Target, a MurR/RpiR family transcriptional regulator from Shinella, possibly a single domain of it: MEQPRDLAALKSAIASRLIALSDHHHRIARVAFERPEVIAFGTASSVAALFAVSPSTVIRLTKALGFVRFRDFRTLFREHLRRAAAGRRAIL

Starting binder, a nanobody: EVQLVESGGGVVQPGGSLRLSCVASRISFSSDFMAWYRQTPGNQRDWLATISKTGLKIYADSVKGRFTVSRDNAKNTVYLQMNSLRPEDTALYYCRDENNEYWGQGTLVTVSS

Computed backbone of the complex, before any changes:
Amino acid sequence: MEQPRDLAALKSAIASRLIALSDHHHRIARVAFERPEVIAFGTASSVAALFAVSPSTVIRLTKALGFVRFRDFRTLFREHLRRAAAGRRAIL
Amino acid sequence: EVQLVESGGGVVQPGGSLRLSCVASRISFSSDFMAWYRQTPGNQRDWLATISKTGLKIYADSVKGRFTVSRDNAKNTVYLQMNSLRPEDTALYYCRDENNEYWGQGTLVTVSS
């Protein structure tokens, strides 16, 4: 099990070359880090459509990143957004 | 056990406005993320907007600038204000508790001349 625990760990694993990505996979990852909602509230099909790739390409990306299912990959982004929202509103 | 009840759907002309409501059970409304989706026949449900418990609002590109999500935590209600409606916005609209993965029954919006 090499599933990253959070978005920072995933970003670090890519940057340190622990995960080698194709050009298509790099494009998807870049947008995912800039706009986490694309993954958090998407499907393999909706993400594939956005990048003009097949859904199987998106599934291969999620497995290359260490996730068993797209749902597990998506959960990491939902948790990221949840933490960002809590930090922004922590003074309430 | 969560129930989500959408309402406010109807028939409007292009350029019109409509406000949808989603009333949640007490347990569901403790969830951080509540969302709106829509579905046309033969297609998957498309994500439109998400609102966090603390007021963070996130929109799909297709509705950004036209739709506004809001919530009233005291009333356990989430709203979707839809402006500048187009025929392609015709769909069954659902709210969802994203943390517990519960769906409402849907409310139909028809945009036609």
């Amino acid at each position: 099990m090499e599933q990253p625990r959070d978005l920072a760990a995933l970003k670090s694993a890519i940057a340190s070359r622990l995960i080698a990505l194709s050009d298509h996979h790099h494009r998807i990852a870049r947008v995912a880090f800039e706009r986490p909602e694309v993954i958090a509230f998407g499907t393999a099909s909706s993400v594939a459509a956005l990048f003009a790739v097949s859904p199987s390409t998106v599934i291969r990306l999620t497995k290359a990143l260490g996730f068993v299912r797209f749902r597990d990959f998506r959960t990491l982004f939902r948790e990221h957004l949840r933490r960002a929202a809590a930090g922004r509103r922590a003074i309430l | 056990e969560v129930q989500l009840v959408e309402s406010g759907g109807g028939v409007v002309q292009p350029g019109g406005s409509l406000r949808l409501s989603c009333v949640a059970s007490r347990i569901s409304f403790s969830s951080d993320f509540m969302a709106w989706y829509r579905q046309t026949p033969g297609n998957q449900r498309d994500w439109l907007a998400t609102i966090s418990k603390t007021g963070l609002k996130i929109y799909a590109d297709s509705v950004k600038g036209r739709f506004t999500v809001s919530r009233d935590n005291a009333k356990n209600t989430v709203y979707l204000q839809m402006n500048s409606l187009r025929p392609e916005d015709t769909a069954l609209y659902y709210c969802r508790d994203e943390n517990n993965e519960y769906w409402g029954q849907g409310t139909l919006v028809t945009v036609s001349s």

Everything below is computed, not measured: a structure prediction model supplies the poses, and each effect comes from comparing its scores for the interface.

## Round 1: Phe33→Tyr

Residues are counted sequentially along each chain as shown. Phe33 sits in the binder's first binding loop, CDR1. The model cannot yet place the starting binder reliably, so what Phe33 touches is unknown. The swap keeps the aromatic ring and adds a hydroxyl.

Against the target, the Phe33→Tyr variant is predicted to perform worse than the working design, which stays as it was. The new pose is no more trustworthy, so no contact explains the drop. Perhaps the added polar group is unwelcome where a plain ring sat.

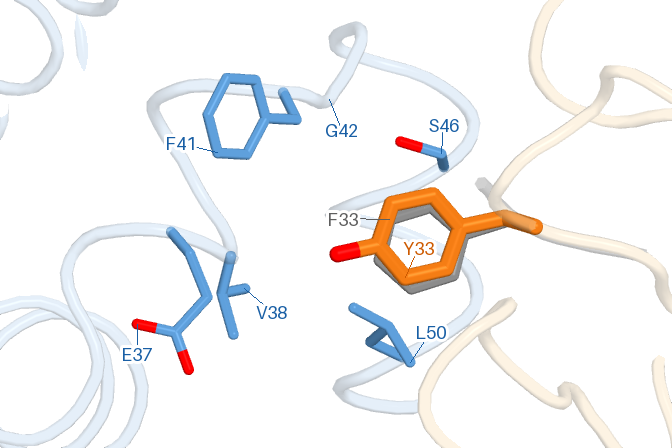
Close-up of Phe33→Tyr, with the old side chain in gray, the new one in orange and the target's Glu37, Val38, Phe41, Gly42, Ser46 and Leu50 in blue. These views use one predicted model apiece and draw its polar contacts as dashes; the description keeps to bonds found in a majority of the models.

## Round 2: Thr50→Ile

Thr50 belongs to the second binding loop, CDR2. Its partners on the target are also hidden by the uncertain pose. The swap trades a small side chain with a hydroxyl for a larger, wholly nonpolar one.

For the Thr50→Ile variant, the predicted strength of binding shrinks, and the swap is dropped. Ile50 has no dependable contacts to inspect. The extra bulk or the lost hydroxyl may be to blame, but nothing here separates the two.

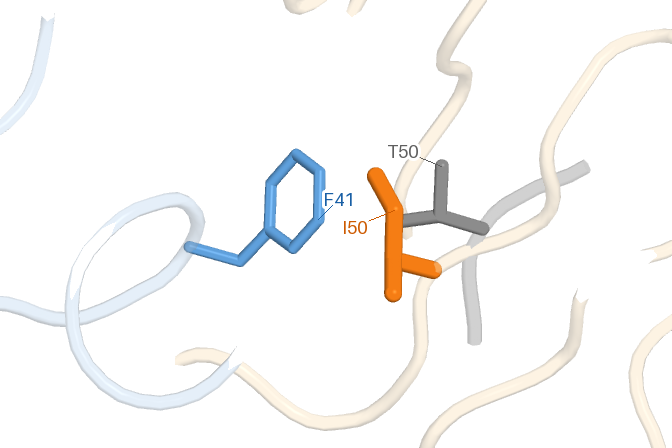
Close-up of Thr50→Ile, with the target's Phe41 drawn.

## Round 3: Glu98→Arg

Glu98 lies in CDR3, the third binding loop. Its surroundings cannot be read from the working design's pose. Replacing it with arginine turns a negative charge into a positive one.

Adding Glu98→Arg to the binder should make binding weaker, so the working design is unchanged. Arg98 has no reliable placement either. The target's sequence is rich in arginine, so a likely reason is that another positive charge meets repulsion where a negative one could find a partner.

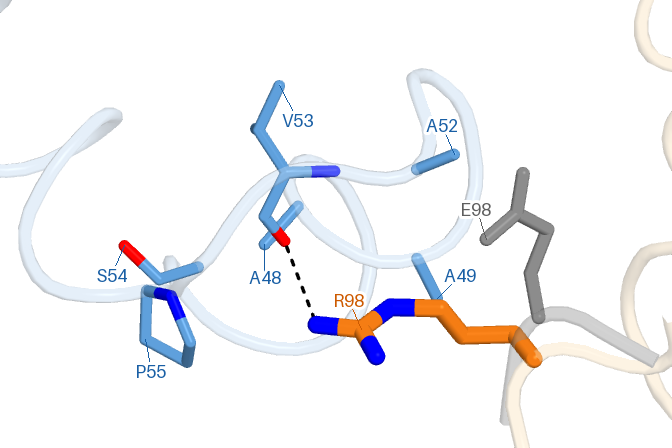
Close-up of Glu98→Arg, with the old binder laid onto the new pose and the target's Ala48, Ala49, Ala52, Val53, Ser54 and Pro55 drawn.

## Round 4: Ile58→Lys

Ile58 is a greasy CDR2 residue, again with no trustworthy contacts on record. Lysine is long and flexible and ends in a positive charge.

Once Ile58→Lys is made, the interaction with the target is predicted to be undermined. The swap is not kept. The model offers no firm pose for Lys58, so the reason can only be inferred: a charged side chain probably fits poorly where a nonpolar one was serving.

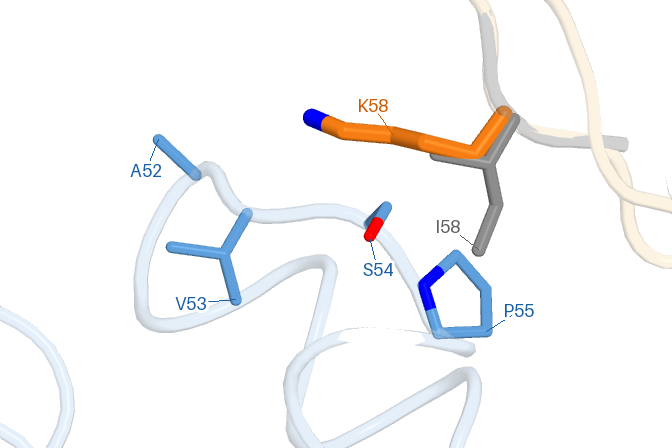
Close-up of Ile58→Lys, with the old binder laid onto the new pose and the target's Ala52, Val53, Ser54 and Pro55 drawn.

## Round 5: Leu56→Pro

Leu56 is another nonpolar residue in CDR2, and its target contacts remain unknown. Proline is nonpolar too, but its ring closes back onto the backbone and restricts the shapes the loop can take.

Against the target, the Leu56→Pro variant is expected to perform worse than the working design, which carries on unaltered. No clear pose emerges for Pro56. The stiffer loop, the smaller side chain, or both may account for the loss.

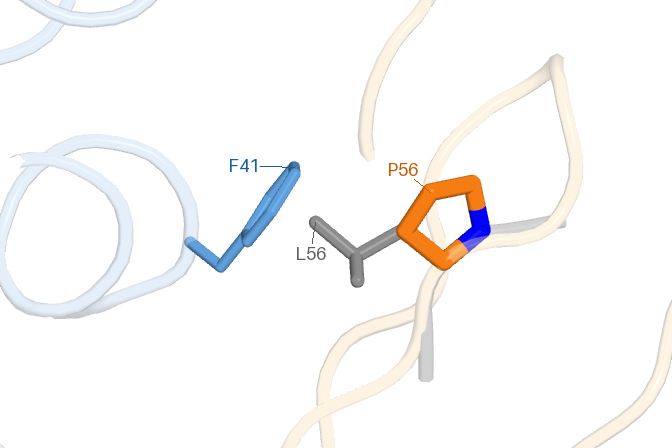
Close-up of Leu56→Pro, with the old binder laid onto the new pose and the target's Phe41 drawn.

## Round 6: Phe33→Lys

This round returns to Phe33 in CDR1, whose partners are still unresolved. Here the aromatic ring gives way to a flexible chain with a positive charge.

For the Phe33→Lys variant, the modelled strength of binding shrinks, and Phe33 stays. Lys33 cannot be placed with confidence. As with tyrosine, the change makes this position more polar, and here it also removes the ring, which plausibly costs nonpolar contact.

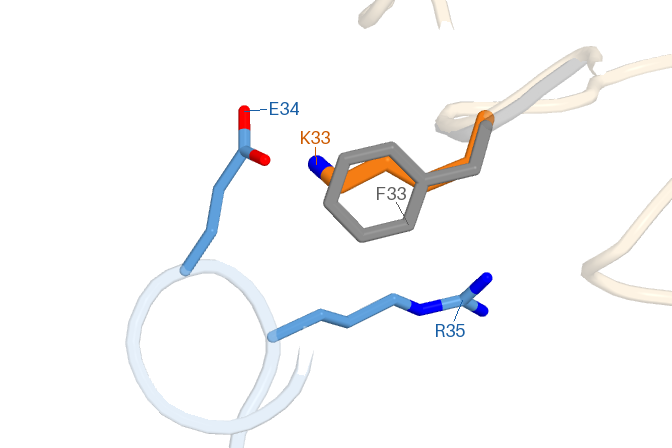
Close-up of Phe33→Lys, with the old binder laid onto the new pose and the target's Glu34 and Arg35 drawn.

## Round 7: Phe33→Glu

The same CDR1 position now receives the opposite charge. Glutamate is shorter than lysine and negative, and it too lacks a ring. What Phe33 itself touches is still unclear.

Adding Phe33→Glu to the binder should make binding weaker, by the model's reckoning, so the swap is set aside. Glu33 has no settled position. Since tyrosine, lysine and glutamate all fall short of phenylalanine, the simplest inference is that this spot prefers a nonpolar ring, whatever the sign of the charge offered instead.

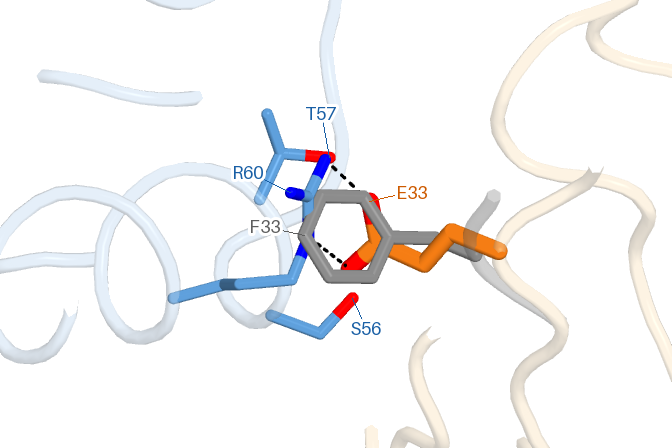
Close-up of Phe33→Glu, with the old binder laid onto the new pose and the target's Ser56, Thr57 and Arg60 drawn.

## Round 8: Thr54→Met

Thr54 is a small polar residue in CDR2, with no readable contacts so far. Methionine is longer, flexible and nonpolar.

Once Thr54→Met is made, the interaction with the target is predicted to be preserved, about as strong as in the working design. Threonine is retained. The pose around Met54 is too uncertain to say why. One possibility is that the extra nonpolar surface makes up for the missing hydroxyl.

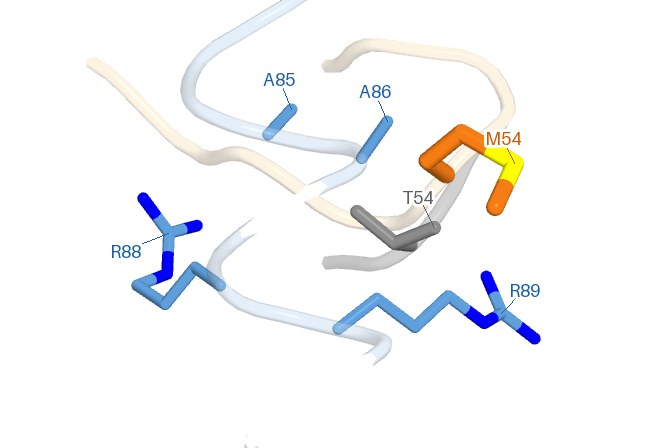
Close-up of Thr54→Met, with the target's Ala85, Ala86, Arg88 and Arg89 drawn.

## Round 9: Asp32→His

Asp32 sits beside Phe33 in CDR1. It carries a negative charge, though its partner, if any, cannot yet be identified. Histidine is a ring that is neutral or partly positive.

Against the target, the Asp32→His variant is predicted to perform worse than the working design, and aspartate remains. His32 has no dependable pose. Losing a negative charge opposite an arginine-rich target is a reasonable suspect.

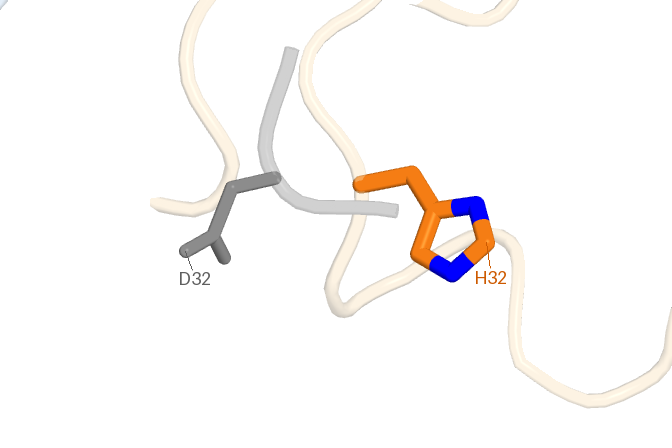
Close-up of Asp32→His, with the old binder laid onto the new pose and no target residue near enough to be drawn.

## Round 10: Glu101→Val

Glu101 is a negatively charged residue in CDR3, its contacts unresolved. Valine is smaller, neutral and nonpolar.

For the Glu101→Val variant, the computed strength of binding shrinks, and the working design keeps its glutamate. Val101 cannot be placed firmly. The result again fits a cost for removing negative charge, though without a clear pose that remains a guess.

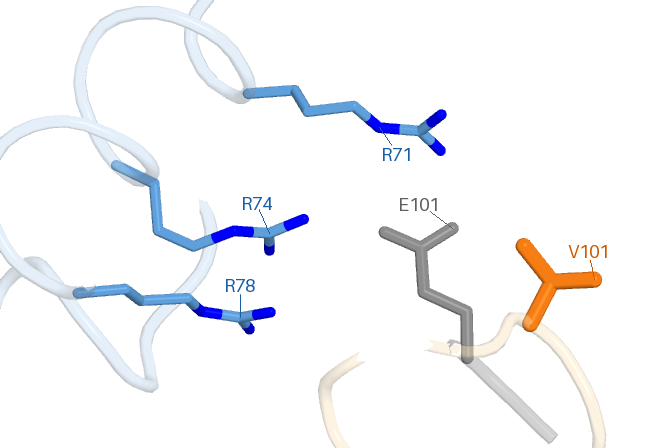
Close-up of Glu101→Val, with the target's Arg71, Arg74 and Arg78 drawn.

## Round 11: Asn99→His

Asn99, also in CDR3, is polar but uncharged, and its neighbors on the target are unknown. Histidine is bulkier and brings a ring.

Adding Asn99→His to the binder should make binding no different, so the working design stands. In the new model, His99 makes no lasting contact with the target. A side chain that engages nothing would be expected to change little.

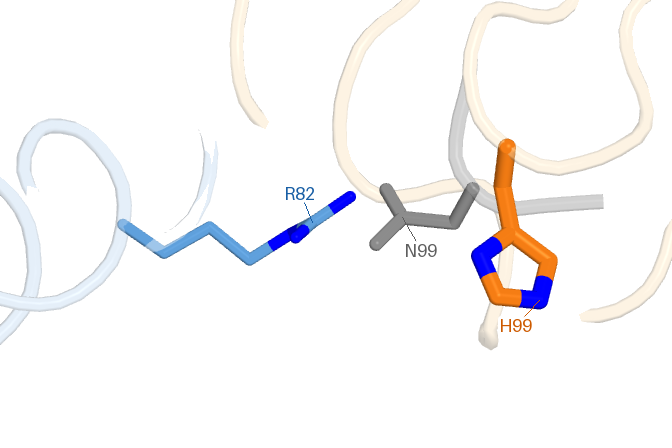
Close-up of Asn99→His, with the target's Arg82 drawn.

## Round 12: Asn99→Asp

At the same CDR3 position, aspartate replaces asparagine. The two are nearly the same size and shape, but aspartate carries a full negative charge. Asn99's own contacts remain unreadable.

Once Asn99→Asp is made, the interaction with the target is predicted to be strengthened, and this variant becomes the working design. Asp99 forms a salt bridge with the target's Arg82. With size almost constant, the added charge is the likely source of the gain; histidine, in the previous round, found no such partner.

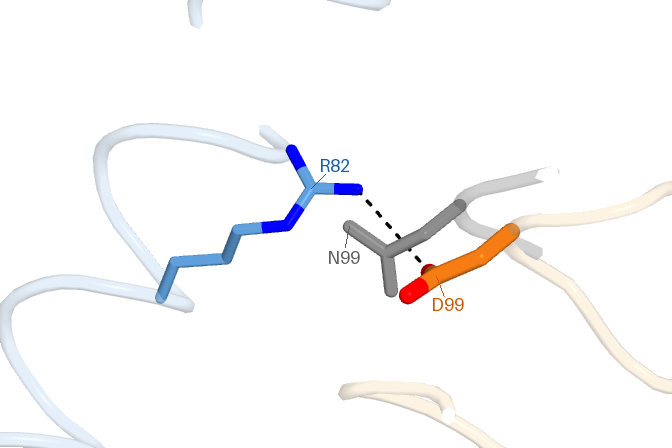
Close-up of Asn99→Asp, with the target's Arg82 drawn.

## Round 13: Ile58→Leu

With Asp99 in place, contacts can be read. Ile58 in CDR2 lies against the target's Glu37 and Leu81. Leucine has the same number of atoms, branched one carbon further out.

Against the target, the Ile58→Leu variant is predicted to perform far better than the working design, and it takes over that role. Yet Leu58 rests against the same two residues. The contact list therefore doesn't explain so large a gain; a closer fit of the differently branched side chain is possible.

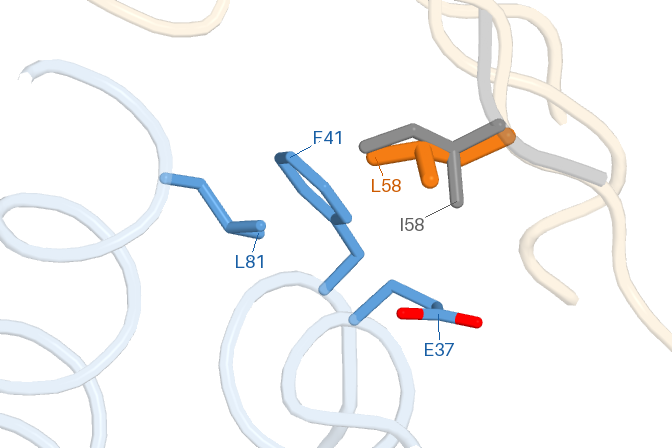
Close-up of Ile58→Leu, with the target's Glu37, Phe41 and Leu81 drawn.

## Round 14: Asp32→Phe

Asp32 can now be seen at work in CDR1: it lies against the target's Arg82 and forms a salt bridge with it. Phenylalanine offers a large ring and no charge.

For the Asp32→Phe variant, the predicted strength of binding shrinks greatly, and aspartate stays. Phe32 does reach Leu81, Arg82 and Ala85, but the whole pose shifts. Trp47 leaves Glu37 for Gly42 and Thr43, Phe33 gains Arg78, Thr54 loses its hydrogen bond to the backbone of Ala85, and Leu56 loses Ala85. The missing salt bridge probably matters, since more nonpolar contact at position 32 doesn't make up for it.

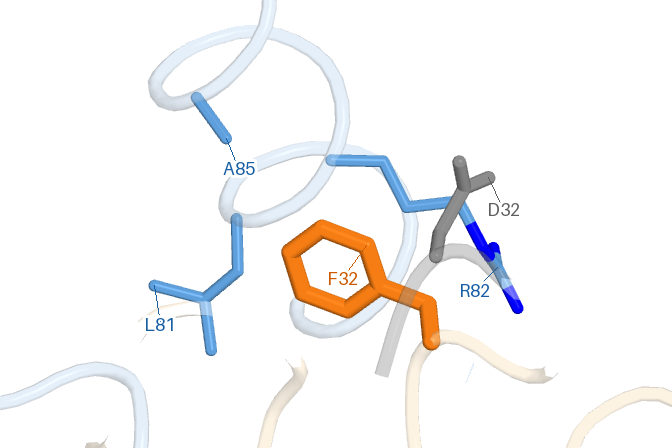
Close-up of Asp32→Phe, with the target's Leu81, Arg82 and Ala85 drawn.

## Round 15: Arg96→Met

Arg96 in CDR3 sits near the target's Arg78, two positive charges close together. Methionine would remove that apparent clash while keeping a long side chain.

Adding Arg96→Met to the binder should make binding much weaker, according to the model, so arginine is kept. Met96 holds no steady contact with the target, and Leu56 elsewhere loses its contact with Arg88. Relieving repulsion should have helped, so the contacts leave this result unexplained. Arg96 may support the binder's own loop.

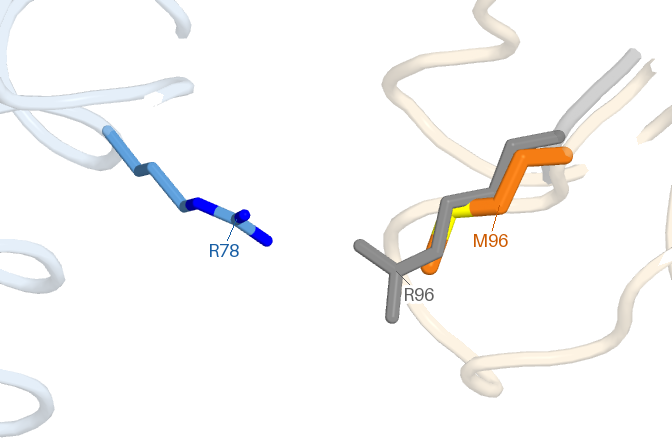
Close-up of Arg96→Met, with the target's Arg78 drawn.

## Round 16: Tyr59→Phe

Tyr59, at the end of CDR2, makes a hydrogen bond to the target's Arg35 through its backbone, not its side chain. Phenylalanine differs only in lacking the hydroxyl.

Once Tyr59→Phe is made, the interaction with the target is predicted to be preserved at about the level of the working design, which keeps tyrosine. Phe59 no longer shows a steady contact, so that backbone hydrogen bond seems to contribute little.

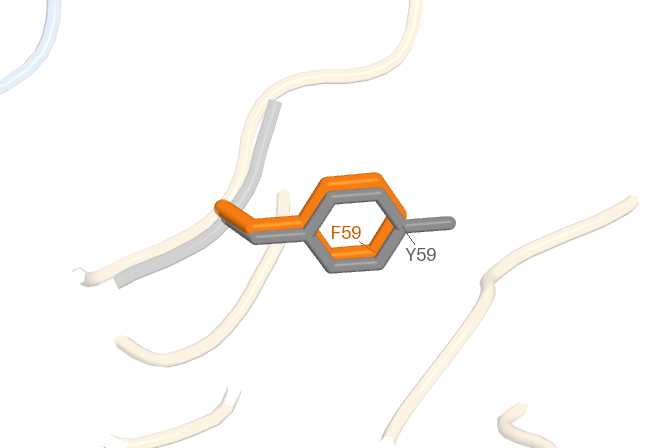
Close-up of Tyr59→Phe, with no target residue near enough to be drawn.

## Round 17: Glu98→Ile

Glu98 in CDR3 now has visible partners. It lies against the target's Phe41, forms a salt bridge with Arg78 and makes a backbone hydrogen bond to the same arginine. Isoleucine gives up the charge for a branched, nonpolar side chain.

Against the target, the Glu98→Ile variant is predicted to perform better than the working design, and it is carried forward. Ile98 nestles against Phe41 and Arg78, while Gln44 gains Ser45 and Leu56 loses Arg88. Nonpolar contact with Phe41 probably outweighs the lost salt bridge.

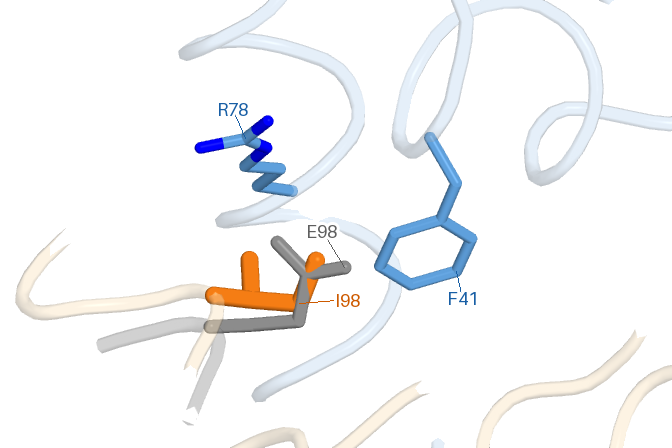
Close-up of Glu98→Ile, with the target's Phe41 and Arg78 drawn.

## The final design

The best design carries Asn99→Asp, Ile58→Leu and Glu98→Ile, and is predicted to bind far better than the starting binder: EVQLVESGGGVVQPGGSLRLSCVASRISFSSDFMAWYRQTPGNQRDWLATISKTGLKLYADSVKGRFTVSRDNAKNTVYLQMNSLRPEDTALYYCRDIDNEYWGQGTLVTVSS

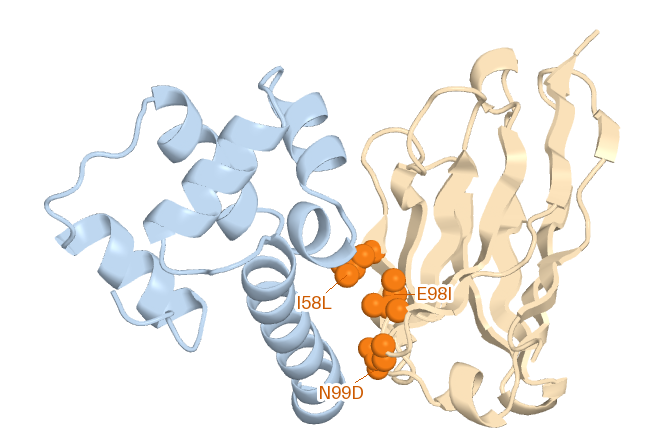
The whole final complex, with the target in pale blue, the binder in pale orange and the side chains that differ from the start as orange spheres.

## What this target wants from a binder

The predictions favor a binder that pairs a nonpolar core with well-placed negative charges. The core gathers around the target's Phe41 and Leu81. Phe33 touches both, Leu58 meets Leu81, and Trp47, Thr50 and Ile98 meet Phe41. Position 33 favors a plain aromatic ring over tyrosine or either charge tried. Position 58 favors leucine over isoleucine, and lysine fares worse still. Position 98 favors isoleucine over glutamate, while arginine loses ground.

Around that core, the target's arginines call for acids. Asp32 and Asp99 both form salt bridges with Arg82, and Asp61 forms one with Arg35. At position 32, neither histidine nor phenylalanine replaces aspartate well; at position 99, aspartate beats asparagine and histidine. Yet an acid is not best beside every arginine, as position 98 shows next to Arg78.

Other lessons are looser. Thr50, Leu56 and Glu101 are better left alone than changed to isoleucine, proline and valine respectively, though those trials came before the pose was clear. Positions 54 and 59 tolerate the single swap tried at each. Arg96 is best kept despite its closeness to Arg78, for reasons the contacts don't reveal. What the predictions advise against is adding polarity or charge to the nonpolar core, or giving up the acids that face Arg82.